Student: The target is the head-to-tail stopper protein: MNEQDVNRLNTWHFILARPSEIILTPRNREKTTGGGWKYVELPPRPPQTLRIIELGMNTTPPILTLTDGKQREVEFWLLGPWDAQIEIDDIWTATDGRVWQVGDIIRDNGYETRALVTERGK

The starting design is a 65-residue minibinder: MSEEEIRRRAEELSREFRRAAEAGDKERALRLSAEFYLLVEGNGADPSDYYDAFEEMYMTLFRMR

Here is the predicted structure of the unmutated complex.
Amino acid sequence: MNEQDVNRLNTWHFILARPSEIILTPRNREKTTGGGWKYVELPPRPPQTLRIIELGMNTTPPILTLTDGKQREVEFWLLGPWDAQIEIDDIWTATDGRVWQVGDIIRDNGYETRALVTERGK
Amino acid sequence: MSEEEIRRRAEELSREFRRAAEAGDKERALRLSAEFYLLVEGNGADPSDYYDAFEEMYMTLFRMR
Repeated sequence: MNEQDVNRLNTWHFILARPSEIILTPRNREKTTGGGWKYVELPPRPPQTLRIIELGMNTTPPILTLTDGKQREVEFWLLGPWDAQIEIDDIWTATDGRVWQVGDIIRDNGYETRALVTERGK
Repeated sequence: MSEEEIRRRAEELSREFRRAAEAGDKERALRLSAEFYLLVEGNGADPSDYYDAFEEMYMTLFRMR
């Protein structure tokens, strides 16, 4: 088993230690008849097993620049496998009714996908 | 293999993993984590009994990246 395979297995088992089943809804930006733009929701992605990773109490939250130019603090990370189906602007609604959106994606190591998440409308 | 033997071998692997990590031996630490995974999954053990070890190994390897 090569190093990449082992890292992918380690990430997967870390996810399975604290899993969440999350259904992400991708979105496109489309122009309106009034000359502005809006998000249009697309069909939801398949359910995925991901891990929600909270920021540490002593961590300064990173700042996201969202697709519409607004700046938001990261609230938490989603950790997924290397081939997770997660993209910028994806959203999901938590059981408490809060809507989360993906502001950035990090796939720099071939082992895992890290998504930086903020609350929509905050 | 019995659950007791799996647990004993998992403890040995965990100790060797920690030694390799303390020595900065990333390649050995990575190989030992793979042996741990194969021990648990390859013998049909319940992964939930080993989640603390999985978290420790992941976080240790992450810090070594």

How does it sit?

Tutor: Structures and binding outcomes here are all computed, with no affinity measurements behind them. The binder lays its second and third helices against the target's N-terminal helical stretch. On helix 2, Leu30 and Ala34 touch target Val6, Ser33 hydrogen-bonds to Asn10, and Tyr37 rests on Leu9 and His13. On helix 3, Phe54 meets target His13, while Glu55, Tyr58 and Met59 gather around Phe14.

Student: Should serine in place of binder Leu38 go into affinity maturation?

Tutor: It's optional; predicted binding seems unaffected. Leu38, on helix 2, touches target Met1. Serine makes no steady contact, and binder Tyr37 loses target Leu9, so those contacts appear dispensable here. Leucine stays.

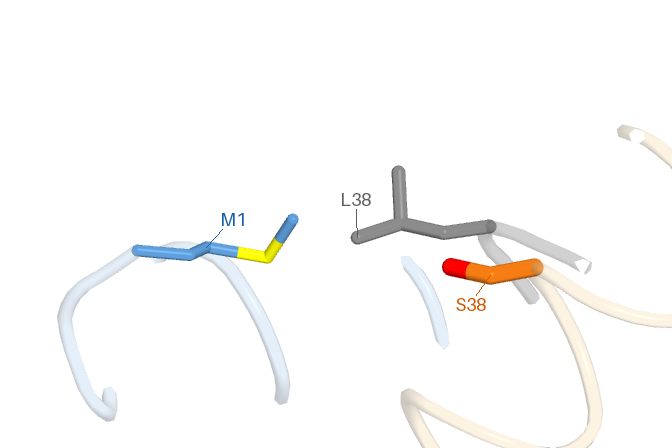
Serine in place of Leu38 near target Met1, with the old side chain gray, the new one orange and target residues blue. Throughout, dashed lines are the polar contacts of just the one model drawn; the description keeps to bonds found in a majority of the models.

Student: True or false: glutamate in place of Tyr58 makes a weaker binder.

Tutor: True, it is predicted to be weaker. Tyr58 lies against target Asn10, Thr11 and Phe14 and hydrogen-bonds to Glu112. With glutamate, no reliable pose emerges. Losing the ring and bringing a negative charge near Glu112 could both hurt.

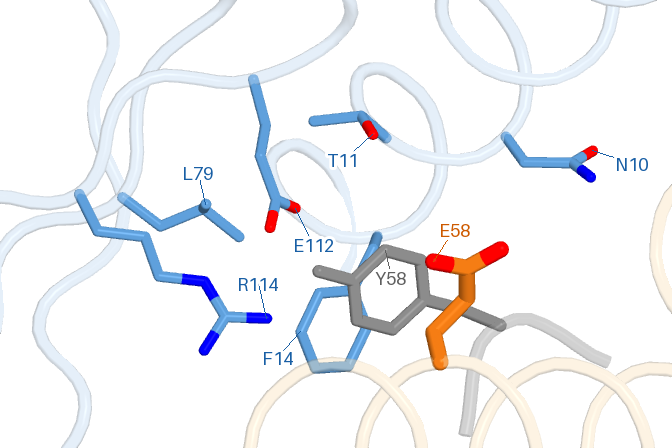
Glutamate in place of Tyr58, with target Asn10, Thr11, Phe14 and Glu112.

Student: What does aspartate in place of Tyr58 do to the strength of the complex?

Tutor: It weakens the modelled complex, whose arrangement is again uncertain. Aspartate is shorter still, and presumably can neither cover target Phe14 nor replace the hydrogen bond to Glu112.

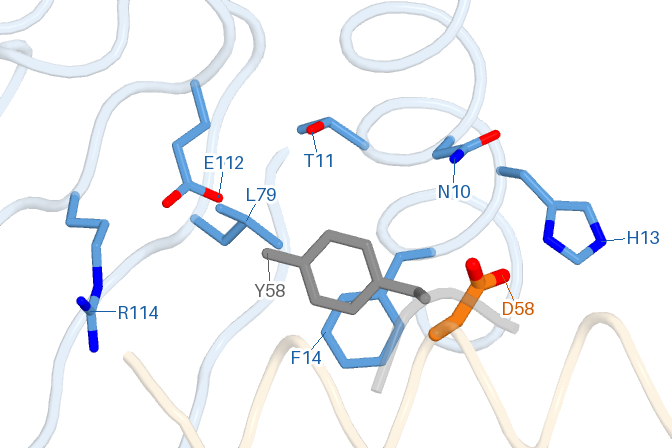
Aspartate in place of Tyr58, with target Thr11, Phe14 and Glu112.

Student: Is valine in place of Ala34 worth taking forward?

Tutor: No; it is expected to undermine binding. Ala34 sits against target Val6, and the valine variant has no dependable placement. Valine branches right beside the backbone, which may fit poorly here and is less favorable in a helix.

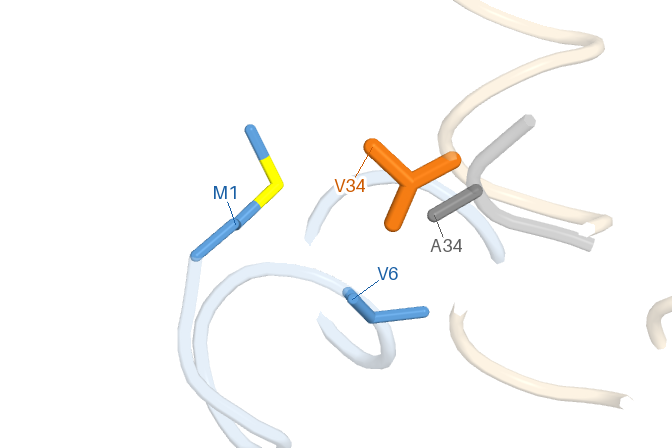
Valine in place of Ala34, with target Met1 and Val6.

Student: True or false: glutamate in place of Ala34, phenylalanine in place of Tyr37 and isoleucine in place of Phe54 together weaken binding.

Tutor: False, predicted binding becomes much stronger. Glu34 keeps target Val6 and reaches Met1. Phe37 holds Leu9 and His13 as tyrosine does. Ile54 extends beyond His13 to Phe14 and Ala17. Elsewhere, binder Phe36 and Val40 close on target His13 and Lys26 forms a salt bridge with Glu3, while Leu38 loses Met1 and Glu55 loses Ala17. Snugger nonpolar packing may explain the gain, though no single edit can be credited. All three carry forward, making this the best design so far.

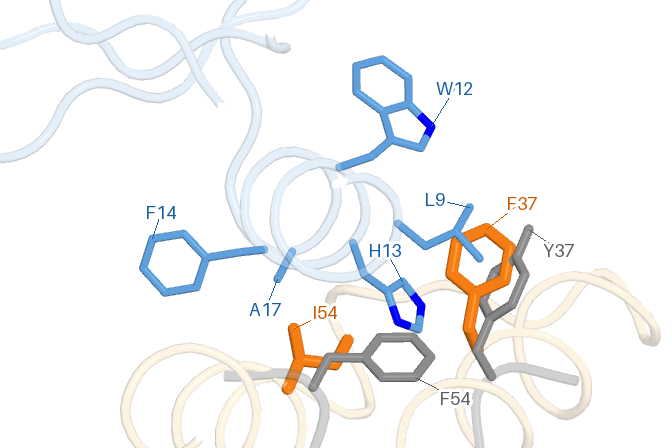
Phenylalanine in place of Tyr37 and isoleucine in place of Phe54, with target Leu9, His13, Phe14 and Ala17.

Student: How does tryptophan in place of Tyr58 affect the complex?

Tutor: It greatly weakens it in the prediction, leaving no trustworthy pose. In the best design so far, Tyr58 touches target Thr11 and Phe14 and bonds to Glu112. Aromatic character alone seems insufficient: tryptophan is bulkier and lacks the hydroxyl.

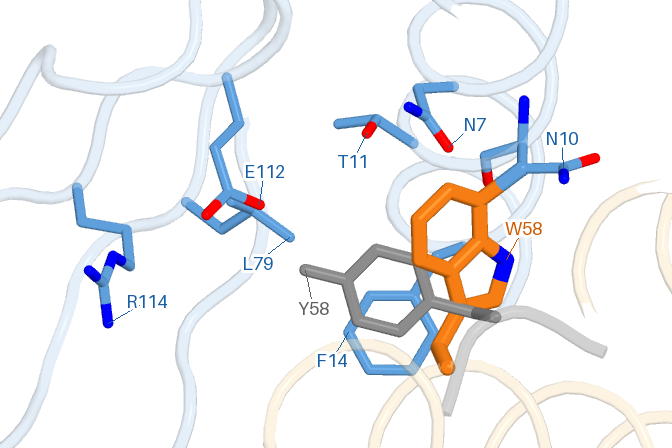
Tryptophan in place of Tyr58, with target Thr11, Phe14 and Glu112.

Student: Should aspartate in place of Glu34 be adopted?

Tutor: No; predicted binding falls sharply, and the docking becomes uncertain. Glu34 lies along target Met1 and Val6. Aspartate keeps the charge but loses a methylene, so its poorer packing and lower helix preference may matter.

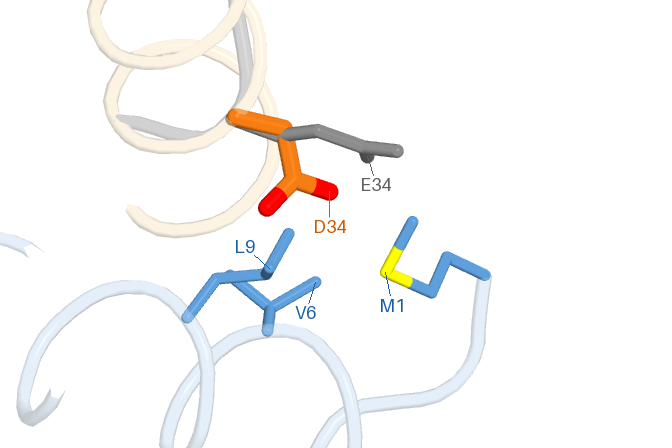
Aspartate in place of Glu34, overlaid on the earlier pose, with target Met1, Val6 and Leu9.

Student: True or false: threonine in place of Ser33 weakens the binder's hold.

Tutor: True, by a wide computed margin. Serine's hydrogen bond to target Asn10 gives way to simple contact. Binder Glu34 also loses target Val6, and Glu41 loses its hydrogen bond and packing with His13. The extra methyl may disturb how helix 2 sits.

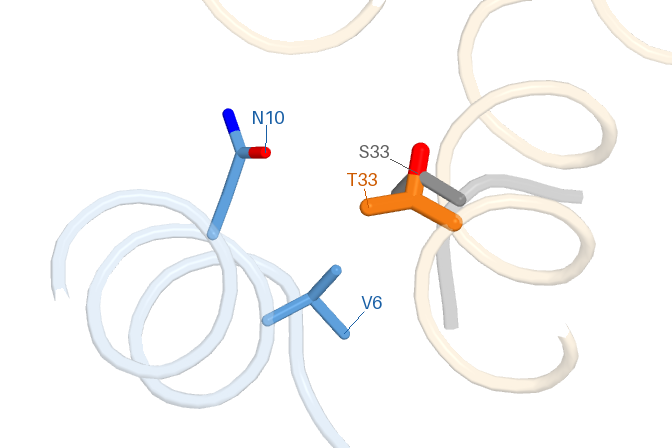
Threonine in place of Ser33, with target Val6 and Asn10.

Student: What does glutamine in place of Tyr58 do?

Tutor: It greatly weakens predicted binding, with no settled pose. Glutamine is neutral and can donate hydrogen bonds, so charge cannot be the whole problem at this position. Tyrosine's ring against target Thr11 and Phe14, with its reach to Glu112, probably matters.

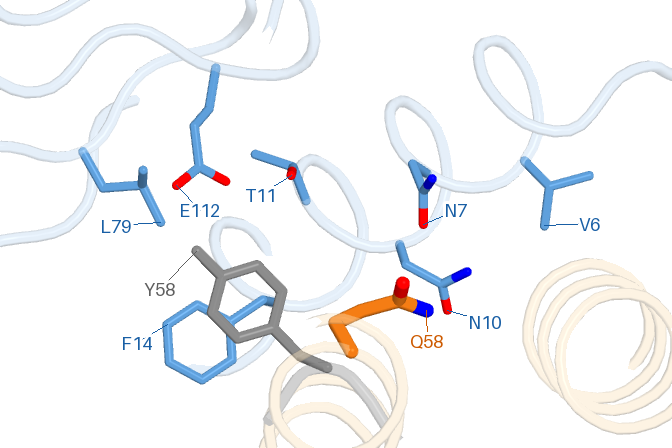
Glutamine in place of Tyr58, overlaid on the earlier pose, with target Thr11, Phe14 and Glu112.

Student: Should arginine in place of Glu34, tyrosine in place of Phe37 and isoleucine in place of Met57 go forward?

Tutor: No; together they are expected to undermine binding severely. Arg34 keeps target Met1 but loses Val6. Tyr37 adds Asn10 to Leu9 and His13, and position 57 has no steady contact either way. Binder Phe36, Val40 and Glu41 all stop packing on target His13, a plausible cause that can't be pinned on one edit.

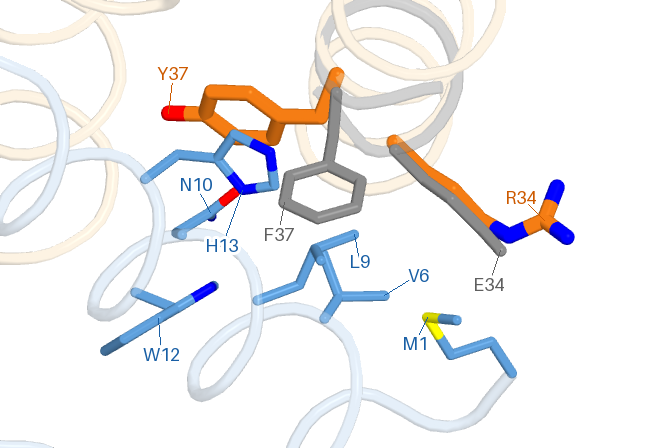
Tyrosine in place of Phe37 and arginine in place of Glu34, with target Met1, Val6, Leu9, Asn10 and His13.

Student: True or false: histidine in place of Ile54 gives a weaker binder.

Tutor: True, much weaker as modelled. Of isoleucine's target partners, His13, Phe14 and Ala17, histidine keeps only Phe14. The binder shifts, and its Leu30, Ser33 and Glu34 lose target Glu3, Asn10 and Met1, respectively. The flat, polar ring seems to fit this spot poorly.

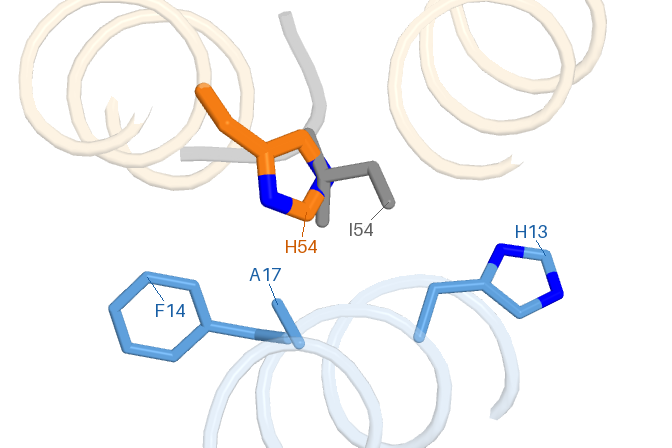
Histidine in place of Ile54, with target His13, Phe14 and Ala17.

Student: What happens with phenylalanine in place of Glu41, methionine in place of Glu55 and leucine in place of Arg65?

Tutor: The predicted complex weakens greatly and has no reliable arrangement. Beforehand, Glu41 hydrogen-bonds to target His13, Glu55 touches Phe14, and Arg65, at the binder's tail, rests on Tyr111. All three charged side chains become nonpolar, and this round can't separate their effects.

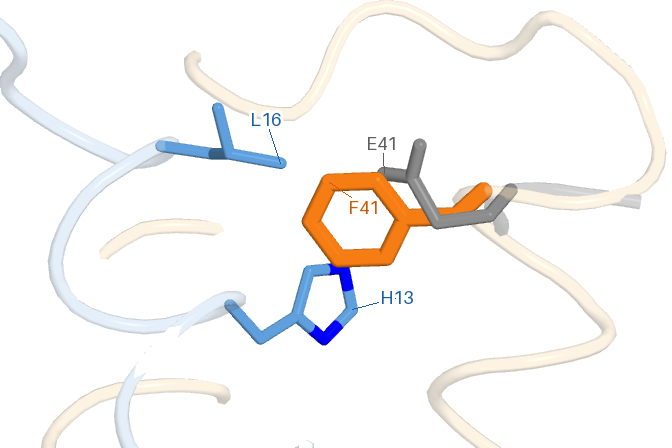
Phenylalanine in place of Glu41, overlaid on the earlier pose, with target His13 and Leu16.

Student: Does threonine in place of Val40 belong in the design?

Tutor: It's optional; computed binding is about the same. Valine presses on target His13, whereas the similarly shaped but more polar threonine only grazes it. Binder Glu41 loses its hydrogen bond to His13, and Pro47 its contact there, apparently at little cost. Valine stays.

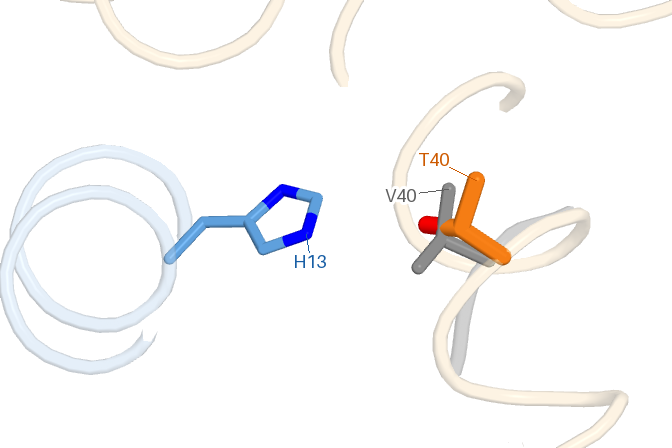
Threonine in place of Val40, with target His13.

Student: True or false: phenylalanine in place of Glu41, on its own, weakens binding.

Tutor: True, heavily in the prediction, with no convincing pose. This edit could therefore account for the earlier triple's result. Glu41's hydrogen bond to target His13 disappears harmlessly in the previous round, so the likelier trouble is a bulky ring beside His13.

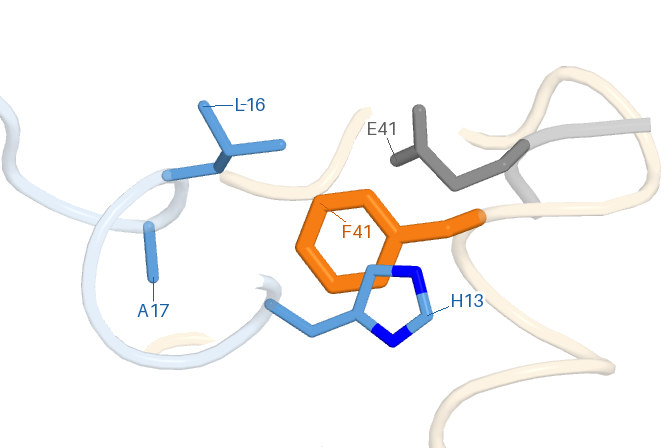
Phenylalanine in place of Glu41, with target His13, Leu16 and Ala17.

Student: What do isoleucine in place of Glu34, arginine in place of Tyr58 and glutamate in place of Phe62 do together?

Tutor: They greatly weaken predicted binding and leave the pose unresolved. The original residues touch target Met1 and Val6, Thr11 and Phe14, and Arg114, respectively. Positions 34 and 58 have both been sensitive, so little can be concluded about Glu62.

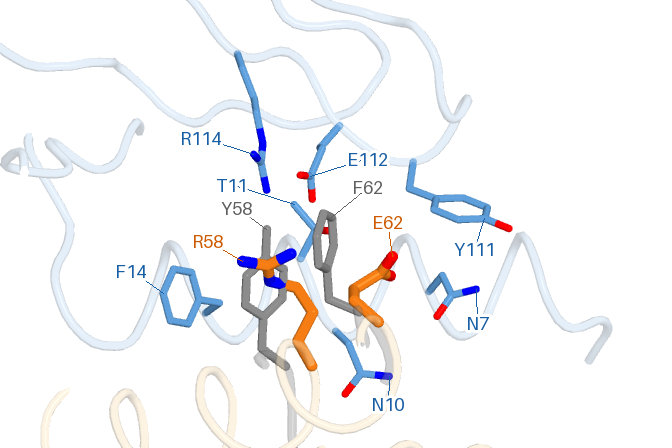
Arginine in place of Tyr58 and glutamate in place of Phe62, overlaid on the earlier pose, with target Phe14, Glu112 and Arg114.

Student: Should asparagine in place of Ser33, glutamate in place of Ile54 and phenylalanine in place of Arg65 be included?

Tutor: They're optional; predicted binding hardly changes. Asn33 only brushes target Asn10, Glu54 has none of isoleucine's steady contacts, and Phe65 skims Tyr111 and Arg114. The binder shifts: its Leu30 trades target Glu3 and Val6 for Tyr111, Lys26 loses its salt bridge, and Glu34 comes up against the like-charged Glu3. The contacts don't explain why the prediction holds up. These edits aren't kept.

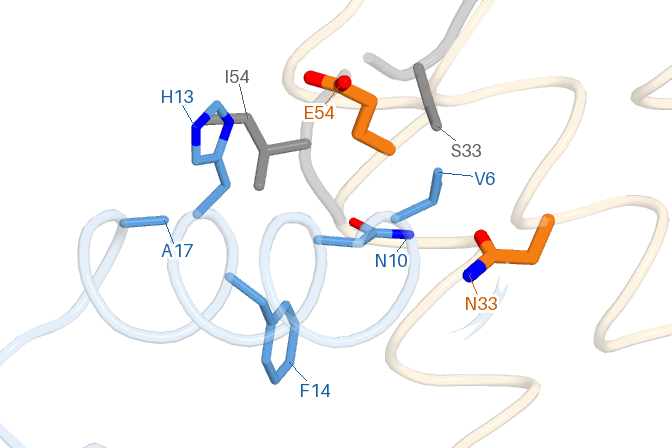
Glutamate in place of Ile54 and asparagine in place of Ser33, with target Asn10, His13, Phe14 and Ala17.

Student: True or false: alanine in place of Ser33, phenylalanine in place of Tyr51 and serine in place of Arg65 make a weaker binder.

Tutor: False; modelled binding barely shifts. Ala33 gives up the hydrogen bond to target Asn10. Phe51 keeps Ala17 and Arg18, and rests against target Arg51 where tyrosine hydrogen-bonds to it. Ser65 swaps packing on Tyr111 for a hydrogen bond. Neither lost bond seems essential in this combination. The best design so far stands.

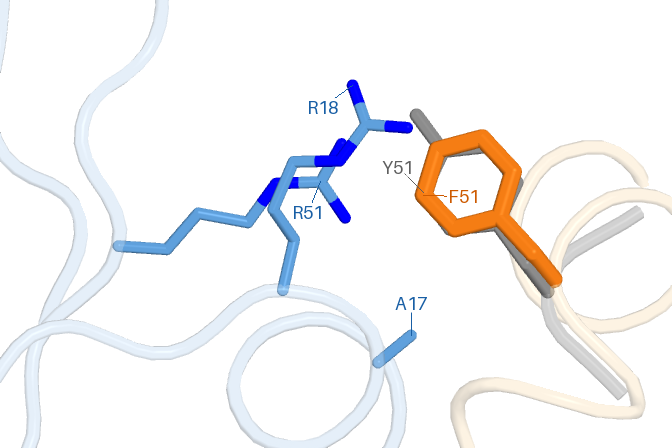
Phenylalanine in place of Tyr51, with target Ala17, Arg18 and Arg51.

Student: What does lysine in place of Phe62 do to the complex?

Tutor: It strengthens predicted binding. Phe62, on helix 3, leans on target Arg114. Lysine instead hydrogen-bonds to Tyr111 and forms a salt bridge with Glu112, so its flexible, positive side chain seems better matched to this loop. The edit is kept.

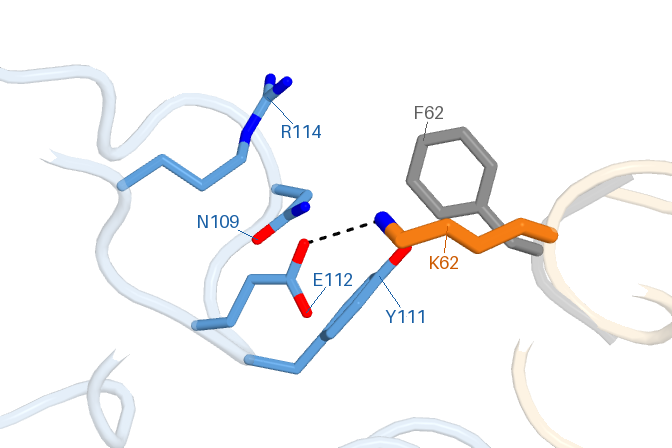
Lysine in place of Phe62, with target Tyr111, Glu112 and Arg114.

Student: Which design is best overall?

Tutor: The one with Glu34, Phe37, Ile54 and Lys62, predicted to bind far better than the start, with a confidently modelled interface: MSEEEIRRRAEELSREFRRAAEAGDKERALRLSEEFFLLVEGNGADPSDYYDAIEEMYMTLKRMR

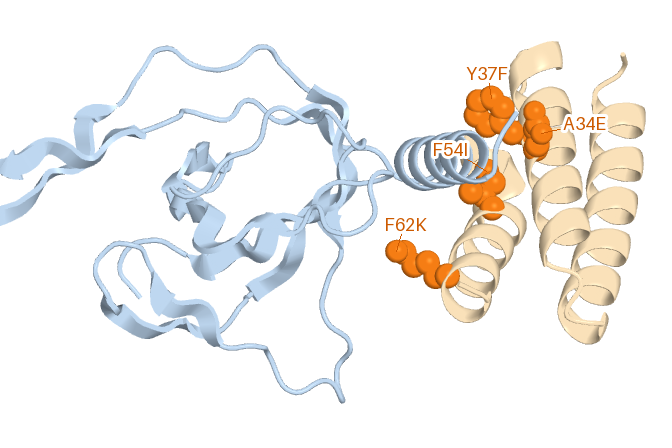
The whole final complex, with the target pale blue, the binder pale orange and side chains that differ from the start as orange spheres.

Student: What does this target want from a binder?

Tutor: The predictions favor nonpolar packing around target His13 and Phe14, supplied by binder Phe36, Phe37, Ile54 and Met59, with tyrosine at 58 reaching from Phe14 to Glu112. Lysine at 62 complements that same acidic residue. Glutamate at 34 suits target Met1 and Val6, though its benefit appears only alongside Phe37 and Ile54. Binder Ser33 and Glu41 suit target Asn10 and His13, perhaps more through fit than hydrogen bonding.

Positions 38 and 40 tolerate the small polar residues tried, and 51 and 65 accept changes in combination. The predictions argue against replacing Tyr58, and against threonine at 33, valine or aspartate at 34, phenylalanine at 41 and histidine at 54.